Designing a nanobody against a Cyanophyceae PIN domain-containing protein

A lone lysine stands out among the acidic and nonpolar side chains of a largely helical site on the target, a PIN domain-containing protein from Cyanophyceae. The binder is a 121-residue nanobody. Every structure and binding outcome here is computed, not measured.

Target sequence: MTVFAVVLDSCVLYPMYLRDTLLCAAEAGLYQPYWTEEILEGAFGNLIKDERITPQKADSLYKLVNKAFPEAMIPVTPKLIPCMDNHEGDRHVLAAALIAKAQVIVSDNLKHFPESSLNQFRVEAQSADTFLTFLWDLSPETMVDVLRTQVKGKKKPKLTILDLLDRLKEQTPTLVQRYQTFNQ

Starting nanobody: QVQLQESGGGLVQAGGSLRLSCAASGTRLGFVDTGWYRQAPGKEREFVAAITLEGSINYADSVKGRFTISRDNAKNTVYLQMNSLKPEDTAVYYCAVNAKRSSSWDDPDYWGQGTQVTVSS

Computed backbone of the complex, before any changes:
């Protein structure tokens, strides 16, 4: 049994709605997510620094995502880092992809993962828009359910599907176009 | 609520060593910047050392080369290894956290209770 393994970089976990879309798609069984301690520290530490969440909420979010995906945390050995030749600050991400045997790294910092650094490992870097559009093309019905589930239960403020699409369109415009076309 | 608890203080002879620990709850230390301060009787609290969430380290000039700050994210603990201790290092040592990008080390966001270090001649 092969689970489609994917490493999620800090930059796609920082924006709340994009993070939620990616994690809801994983919970729906479309792929198996992986991350490192450094990935979560980069996302949630910067949310604290930018005053988007409190330290207490960041701690709760950390516990929640690890409880929801107990196999996602990859302990990257320091010995593997010097073997990577991509951007120095993101070598732990590529190393995690090797350990997890991931096929895709999802990041909006694609220049930090040049193809020449990834090809020998059979790993591809994709933007969040490219990756979510790929998942959509595999199962449009499942991705519709993912997006609609995200909006359910939101009360403060109440979230509509149109609100969610507006929040996603800057980072994932192709995914938004897919949804709008499919639901005509 | 963020809580910080220091330990490892005590009495030591000059030239000796101590290792202070600061255990955190209510946040992860990998998400925030953490520092050590000290306050001698009758003096103002002064900066000793800091480690950022990214791992950058700064020391006060008076402790460079003698003290080492480190962080163990798995144990959610920051350490201060104090070597070559001098009587002028005698103080209550505090752990503190800065979480905000605009935070000032003159007014950290969260403080521990402190641990006494006494260095005898």
């Amino acid at each position: 049994m092969t689970v489609f393994a994917v490493v999620l970089d800090s930059c796609v976990l920082y924006p709340m709605y994009l993070r939620d879309t990616l994690l809801c798609a994983a919970e729906a069984g479309l792929y198996q997510p992986y991350w490192t301690e450094e990935i979560l520290e980069g996302a949630f530490g910067n949310l604290i620094k930018d005053e988007r969440i409190t330290p207490q909420k960041a701690d709760s979010l950390y516990k929640l995502v690890n409880k929801a995906f107990p196999e996602a945390m990859i302990p990257v050995t320091p010995k593997l880092i010097p073997c990577m030749d991509n951007h120095e600050g993101d070598r732990h991400v590529l190393a995690a992809a090797l350990i997890a045997k991931a096929q895709v790294i999802v990041s909006d910092n694609l220049k930090h993962f040049p193809e020449s650094s990834l090809n020998q490992f059979r790993v591809e870097a994709q933007s969040a828009d490219t990756f979510l559009t790929f998942l959509w093309d595999l199962s449009p019905e499942t991705m519709v359910d993912v997006l609609r589930t995200q909006v359910k239960g939101k009360k403060k403020p109440k979230l509509t599907i149109l609100d969610l699409l507006d929040r996603l369109k800057e980072q994932t415009p192709t995914l938004v176009q897919r949804y709008q076309t499919f639901n005509q | 609520q963020v809580q910080l608890q220091e330990s490892g203080g005590g009495l030591v002879q000059a030239g000796g060593s101590l290792r202070l620990s600061c255990a955190a709850s209510g946040t992860r230390l990998g998400f925030v910047d953490t520092g050590w301060y000290r306050q001698a009787p009758g003096k103002e609290r002064e900066f000793v050392a800091a480690i950022t969430l990214e791992g950058s380290i700064n020391y006060a000039d008076s402790v460079k080369g003698r003290f080492t700050i480190s962080r163990d994210n798995a144990k959610n603990t920051v350490y201060l290894q104090m070597n070559s201790l001098k009587p002028e290092d005698t103080a209550v040592y505090y752990c503190a956290v800065n979480a905000k990008r605009s935070s000032s080390w003159d007014d950290p966001d969260y403080w521990g209770q402190g641990t006494q270090v006494t260095v005898s001649s």

Residues are numbered sequentially along each chain, not by an antibody scheme. Each candidate is made from the working design, the best so far, and its changes carry forward only where stated.

Candidate 1. Q: Binder K100 in CDR3 rests against target E51. Is the K100S variant predicted to bind less or more avidly than the starting design? A: Far less avidly, and it cannot be placed reliably on the target. Serine probably lacks the reach and positive charge that suit this acidic loop residue.

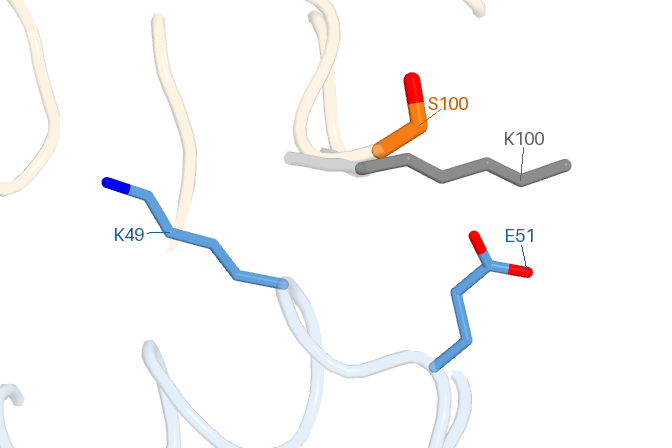
K100S is overlaid on the earlier pose near target K49 and E51, with the old side chain gray, the new one orange and target residues blue. Throughout, dashed lines are the polar contacts of just the one model drawn; the text goes by what most predictions agree on, which may be fewer bonds.

Candidate 2. Q: In CDR1, binder R28 forms a salt bridge with target E37 and a hydrogen bond with Y62, while binder F31 nestles among target E41, F44, I48, A58 and Y62. Where does R28F+F31H stand in predicted binding? A: Far behind the working design, with no dependable binding pose. Losing a charge pair and making a nonpolar contact more polar could both hurt, but this candidate cannot separate them.

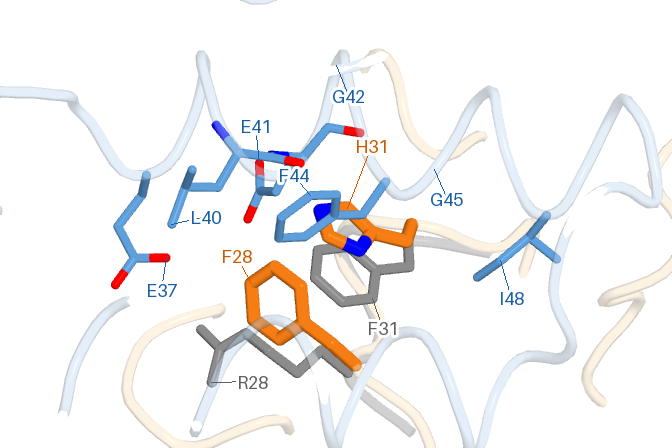
R28F+F31H is overlaid on the earlier pose near target E37, E41, F44 and I48.

Candidate 3. Q: Binder V32 in CDR1 grazes target I48, and binder N58 in CDR2 has no lasting contact. What is the expected effect of V32L+N58K? A: It is expected to enhance binding, and both changes enter the working design. L32 now lies against target I48, while K58 has no steady partner. Binder D33 gains a salt bridge to target K49, binder T27 a hydrogen bond to the target P55 backbone, and binder L53 a contact with target E41, though binder R28 loses its bridge to target E37. The longer leucine plausibly fills a gap, but neither change is tested alone.

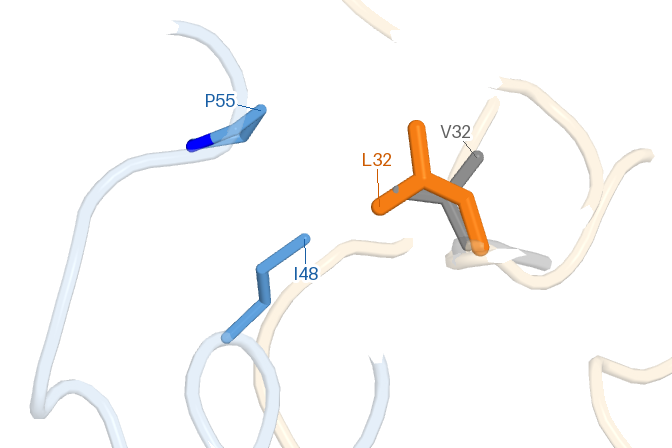
V32L is shown with target I48 and P55.

Candidate 4. Q: Binder G30 in CDR1 just brushes target E41. Is G30D expected to keep, gain or lose binding? A: It is expected to lose a great deal, and no trustworthy pose emerges. Aspartate may be repelled by target E37 and E41, or the loop may need glycine's flexibility.

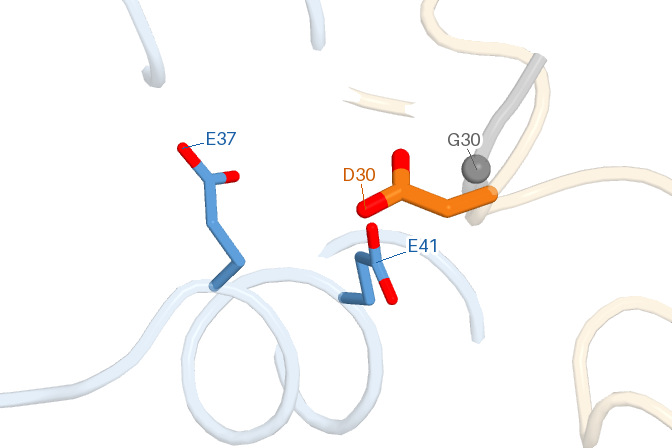
G30D is overlaid on the earlier pose beside target E37 and E41.

Candidate 5. Q: Binder R28 currently leans on target Y62. What is the binding consequence of R28F alone? A: Greatly reduced binding is predicted. F28 lies against target E41 instead, and binder L53 loses its contact with that glutamate. A neutral ring seems a poor substitute for a positive hydrogen-bond donor in these acidic surroundings.

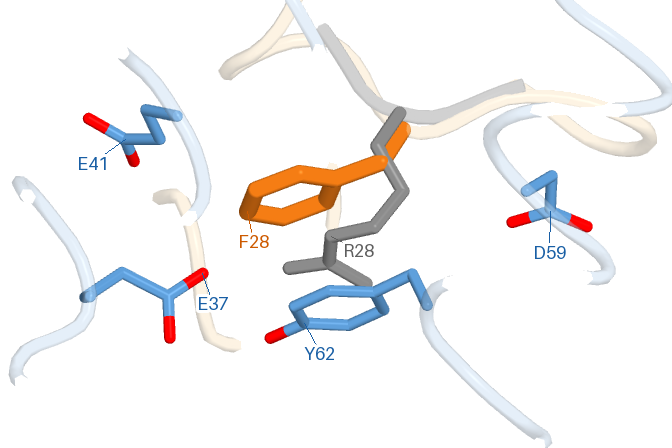
R28F is shown with target E37, E41, D59 and Y62.

Candidate 6. Q: Binder F31 touches target E41, F44, G45, I48, A58 and Y62. Is the F31L variant predicted to bind less or more avidly? A: Less avidly. L31 keeps these neighbours except Y62. Binder R28 picks up target D59, but the binder's T27 hydrogen bond and its L53 contact with target E41 disappear. Leucine probably fills this hollow less completely than a phenyl ring.

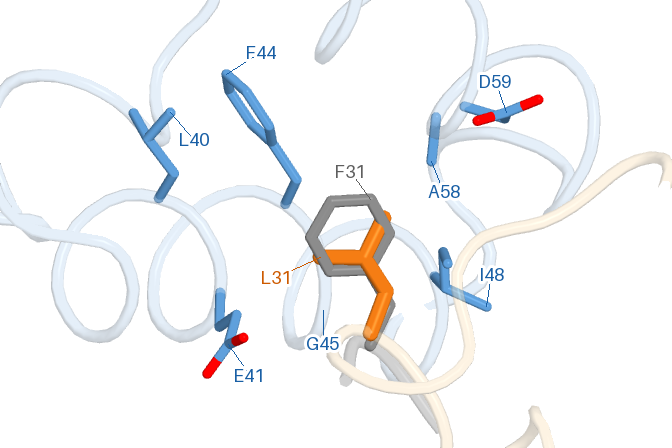
F31L is shown among target E41, F44, G45, I48 and A58.

Candidate 7. Q: Binder E54 in CDR2 skims target K49. Binder R101 in CDR3 hydrogen-bonds to target N46, forms a salt bridge with D50 and lies along K49, bonding backbone to backbone. Where does E54K+R101S stand in predicted binding? A: Behind the working design. K54 finds no steady partner, and S101 still bonds to the target K49 backbone but loses N46 and D50. Binder R28 regains its bridge to target E37. The lost arginine contacts, the new positive charge near target K49, or both may be responsible.

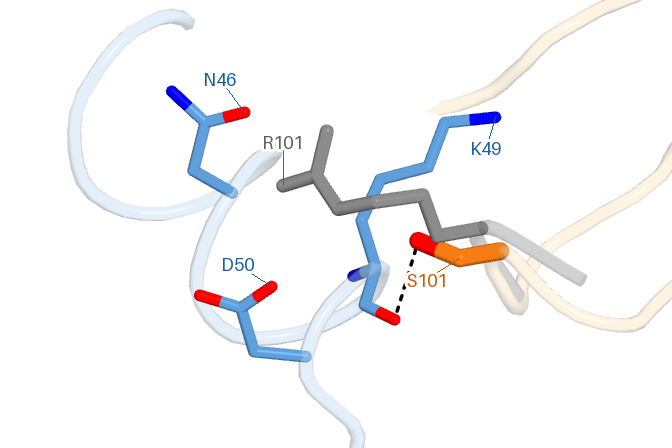
R101S is shown with target N46, K49 and D50.

Candidate 8. Q: Binder N98 in CDR3 makes no sustained contact with the target. What is the expected effect of N98L? A: It is expected to enhance binding, and it joins the working design. L98 has no steady partner either, so the contacts do not explain the gain. An effect on the loop's shape is one possibility.

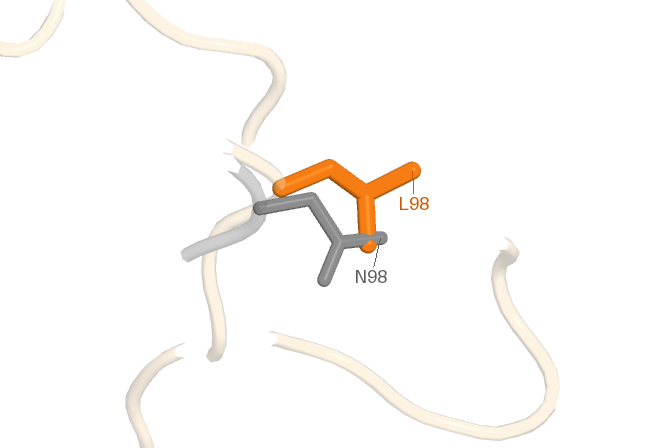
N98L is shown with no target residue near enough to draw.

Candidate 9. Q: Binder L53 in CDR2 covers target E41, G45 and K49, while binder A99 in CDR3 only just reaches target I48, K49 and P55. Is L53N+A99L expected to keep, gain or lose binding? A: It is expected to keep about the same binding, so the working design stays as it is. N53 trades leucine's packing for a hydrogen bond to target K49, and L99 settles against target P55. The changes may each be neutral, or they may cancel.

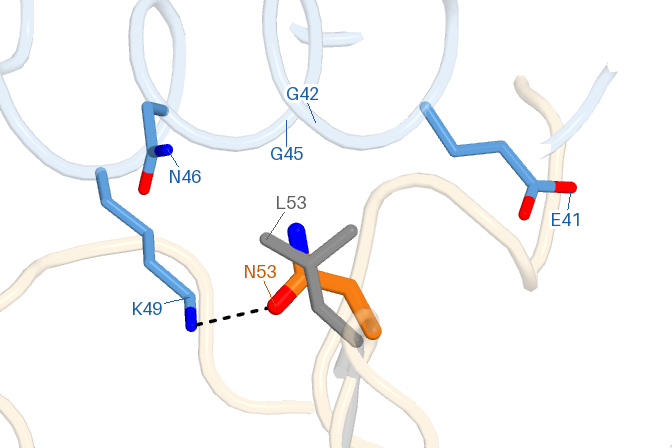
L53N is shown with target E41, G45, N46 and K49.

Candidate 10. Q: Binder L32 sits against target I48. What is the binding consequence of L32Y? A: Enhanced binding is predicted, and Y32 enters the working design. Tyrosine keeps the I48 contact. Binder R28 gains a salt bridge to target E41 and a hydrogen bond to Y62, and binder framework residue N73 meets target E37. Meanwhile binder T27 loses its hold on target P55, as does binder F31 on target Y62. The larger ring may help indirectly by reseating CDR1.

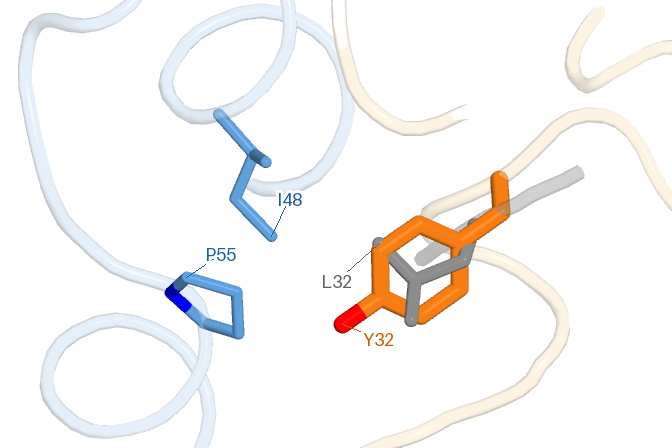
L32Y is shown with target I48 and P55.

Candidate 11. Q: Binder R28 now pairs with target E37 and E41, and both touches and hydrogen-bonds to Y62. Is the R28N variant predicted to bind less or more avidly? A: Far less avidly, and its placement is uncertain. Since neither asparagine nor phenylalanine serves here, arginine's combination of length and charge probably matters.

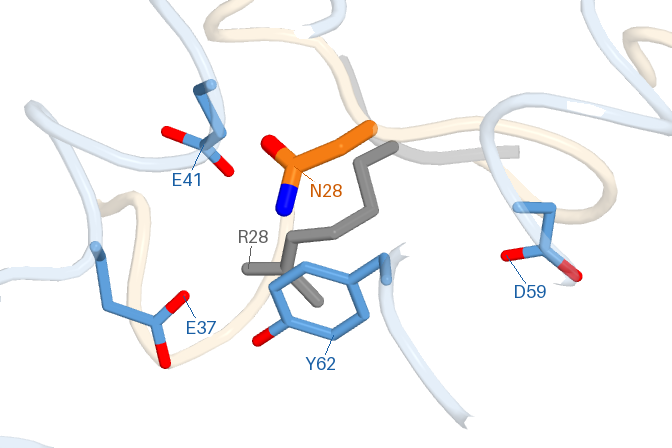
R28N is overlaid on the earlier pose near target E37, E41, D59 and Y62.

Candidate 12. Q: Binder E54 has only glancing contact with target N46 and K49. Where does E54L stand in predicted binding? A: Far behind the working design. L54 makes no steady contact, and the only other difference is that binder R101 no longer holds its charge close to target K49. The contacts do not explain so large a drop, though glutamate may supply a longer-range attraction to that lysine.

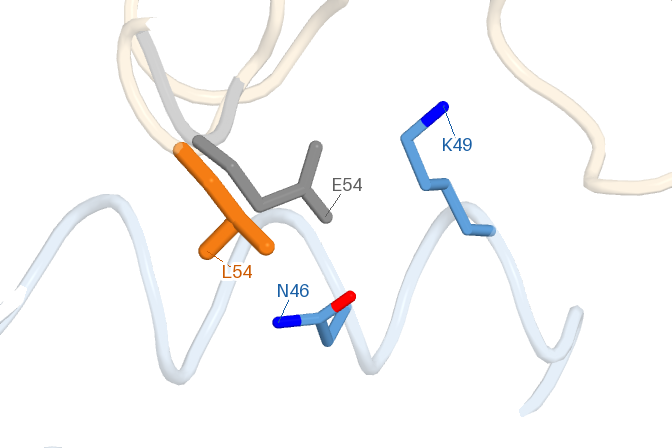
E54L is shown with target N46 and K49.

Candidate 13. Q: Binder F31 fits among target E41, F44, G45, I48 and A58, and binder Y32 also meets I48. Is F31H+Y32L expected to keep, gain or lose binding? A: It is expected to lose heavily, with no reliable pose. Y32L alone would simply restore the previous working design, so the lost pose points to F31H. Histidine is probably too polar for this hollow.

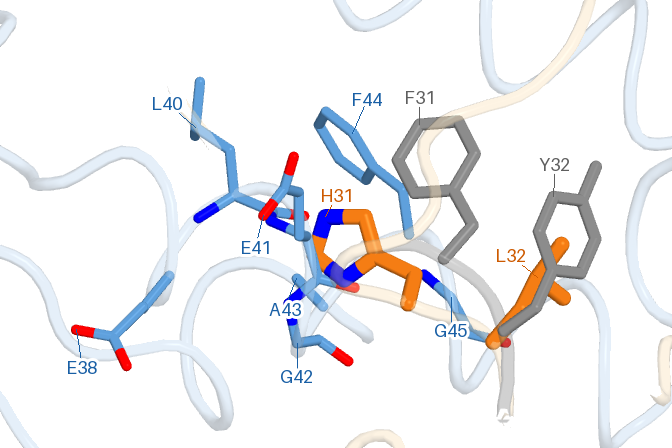
F31H+Y32L is overlaid on the earlier pose near target L40, E41, F44 and G45.

Candidate 14. Q: Binder K100 still rests against target E51. What is the binding consequence of K100D? A: Greatly reduced binding is predicted. D100 has no steady partner, and binder V2, N73 and R101 lose target P55, E37 and N46, respectively. New CDR1 contacts with target D59 and E41 do not compensate. As with serine, lost reach and positive charge are the likely cause, perhaps compounded here by repulsion from target E51.

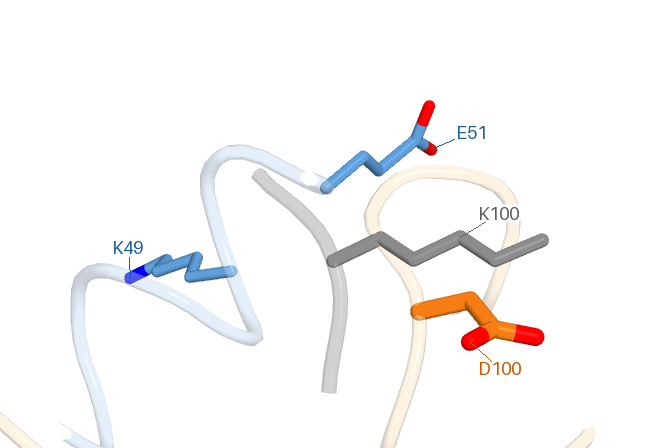
K100D is shown with target K49 and E51.

Candidate 15. Q: Binder T27 in CDR1 lightly brushes target P55 and D59. What is the expected effect of T27S? A: It is expected to diminish binding. S27 brushes the same residues, but binder V2, Y32 and N73 lose their contacts with target P55, I48 and E37, respectively. Threonine's extra methyl group may help hold the loop in position.

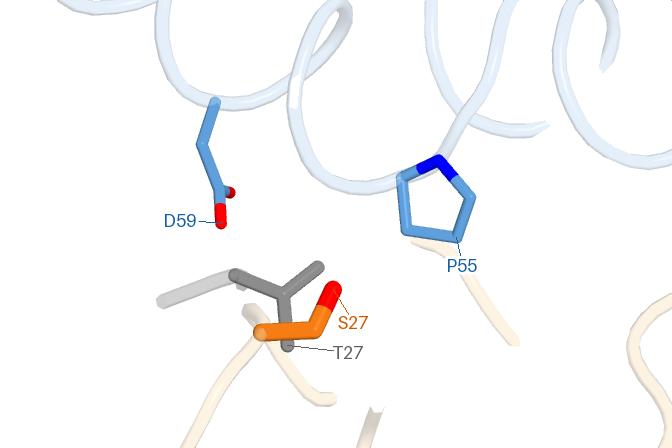
T27S is shown with target P55 and D59.

The best design overall is candidate 10, which carries V32Y+N58K+N98L relative to the start. It is predicted to bind far better than the starting nanobody, and its interface is modelled with confidence.

Final nanobody: QVQLQESGGGLVQAGGSLRLSCAASGTRLGFYDTGWYRQAPGKEREFVAAITLEGSIKYADSVKGRFTISRDNAKNTVYLQMNSLKPEDTAVYYCAVLAKRSSSWDDPDYWGQGTQVTVSS

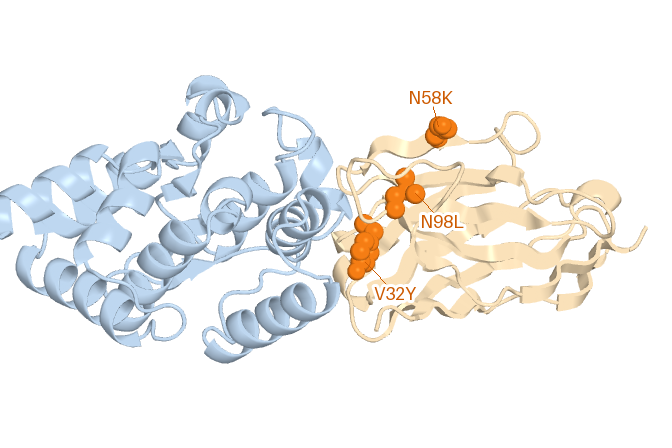
The whole final complex shows the target in pale blue and the binder in pale orange, with side chains that differ from the start as orange spheres.

The predictions favor a binder that sets aromatic rings against the nonpolar patch around target I48 and matches the surrounding charges. Phenylalanine suits binder position 31 better than leucine or histidine, and tyrosine suits position 32 better than leucine. Long, positive side chains are favored at the acidic edges: binder R28 for target E37 and E41, binder K100 for target E51, and binder R101 for target D50. The target's lone lysine at the site, K49, is met by a salt bridge from binder D33, packing from L53 and a backbone hydrogen bond from R101.

Around these contacts, the predictions favor leucine at binder position 98 and keeping T27, G30 and E54, although none of them touches the target much. They argue against replacing the basic residues with short or neutral ones, against a smaller or more polar residue at position 31, and against placing aspartate at positions 30 or 100, next to the target's glutamates.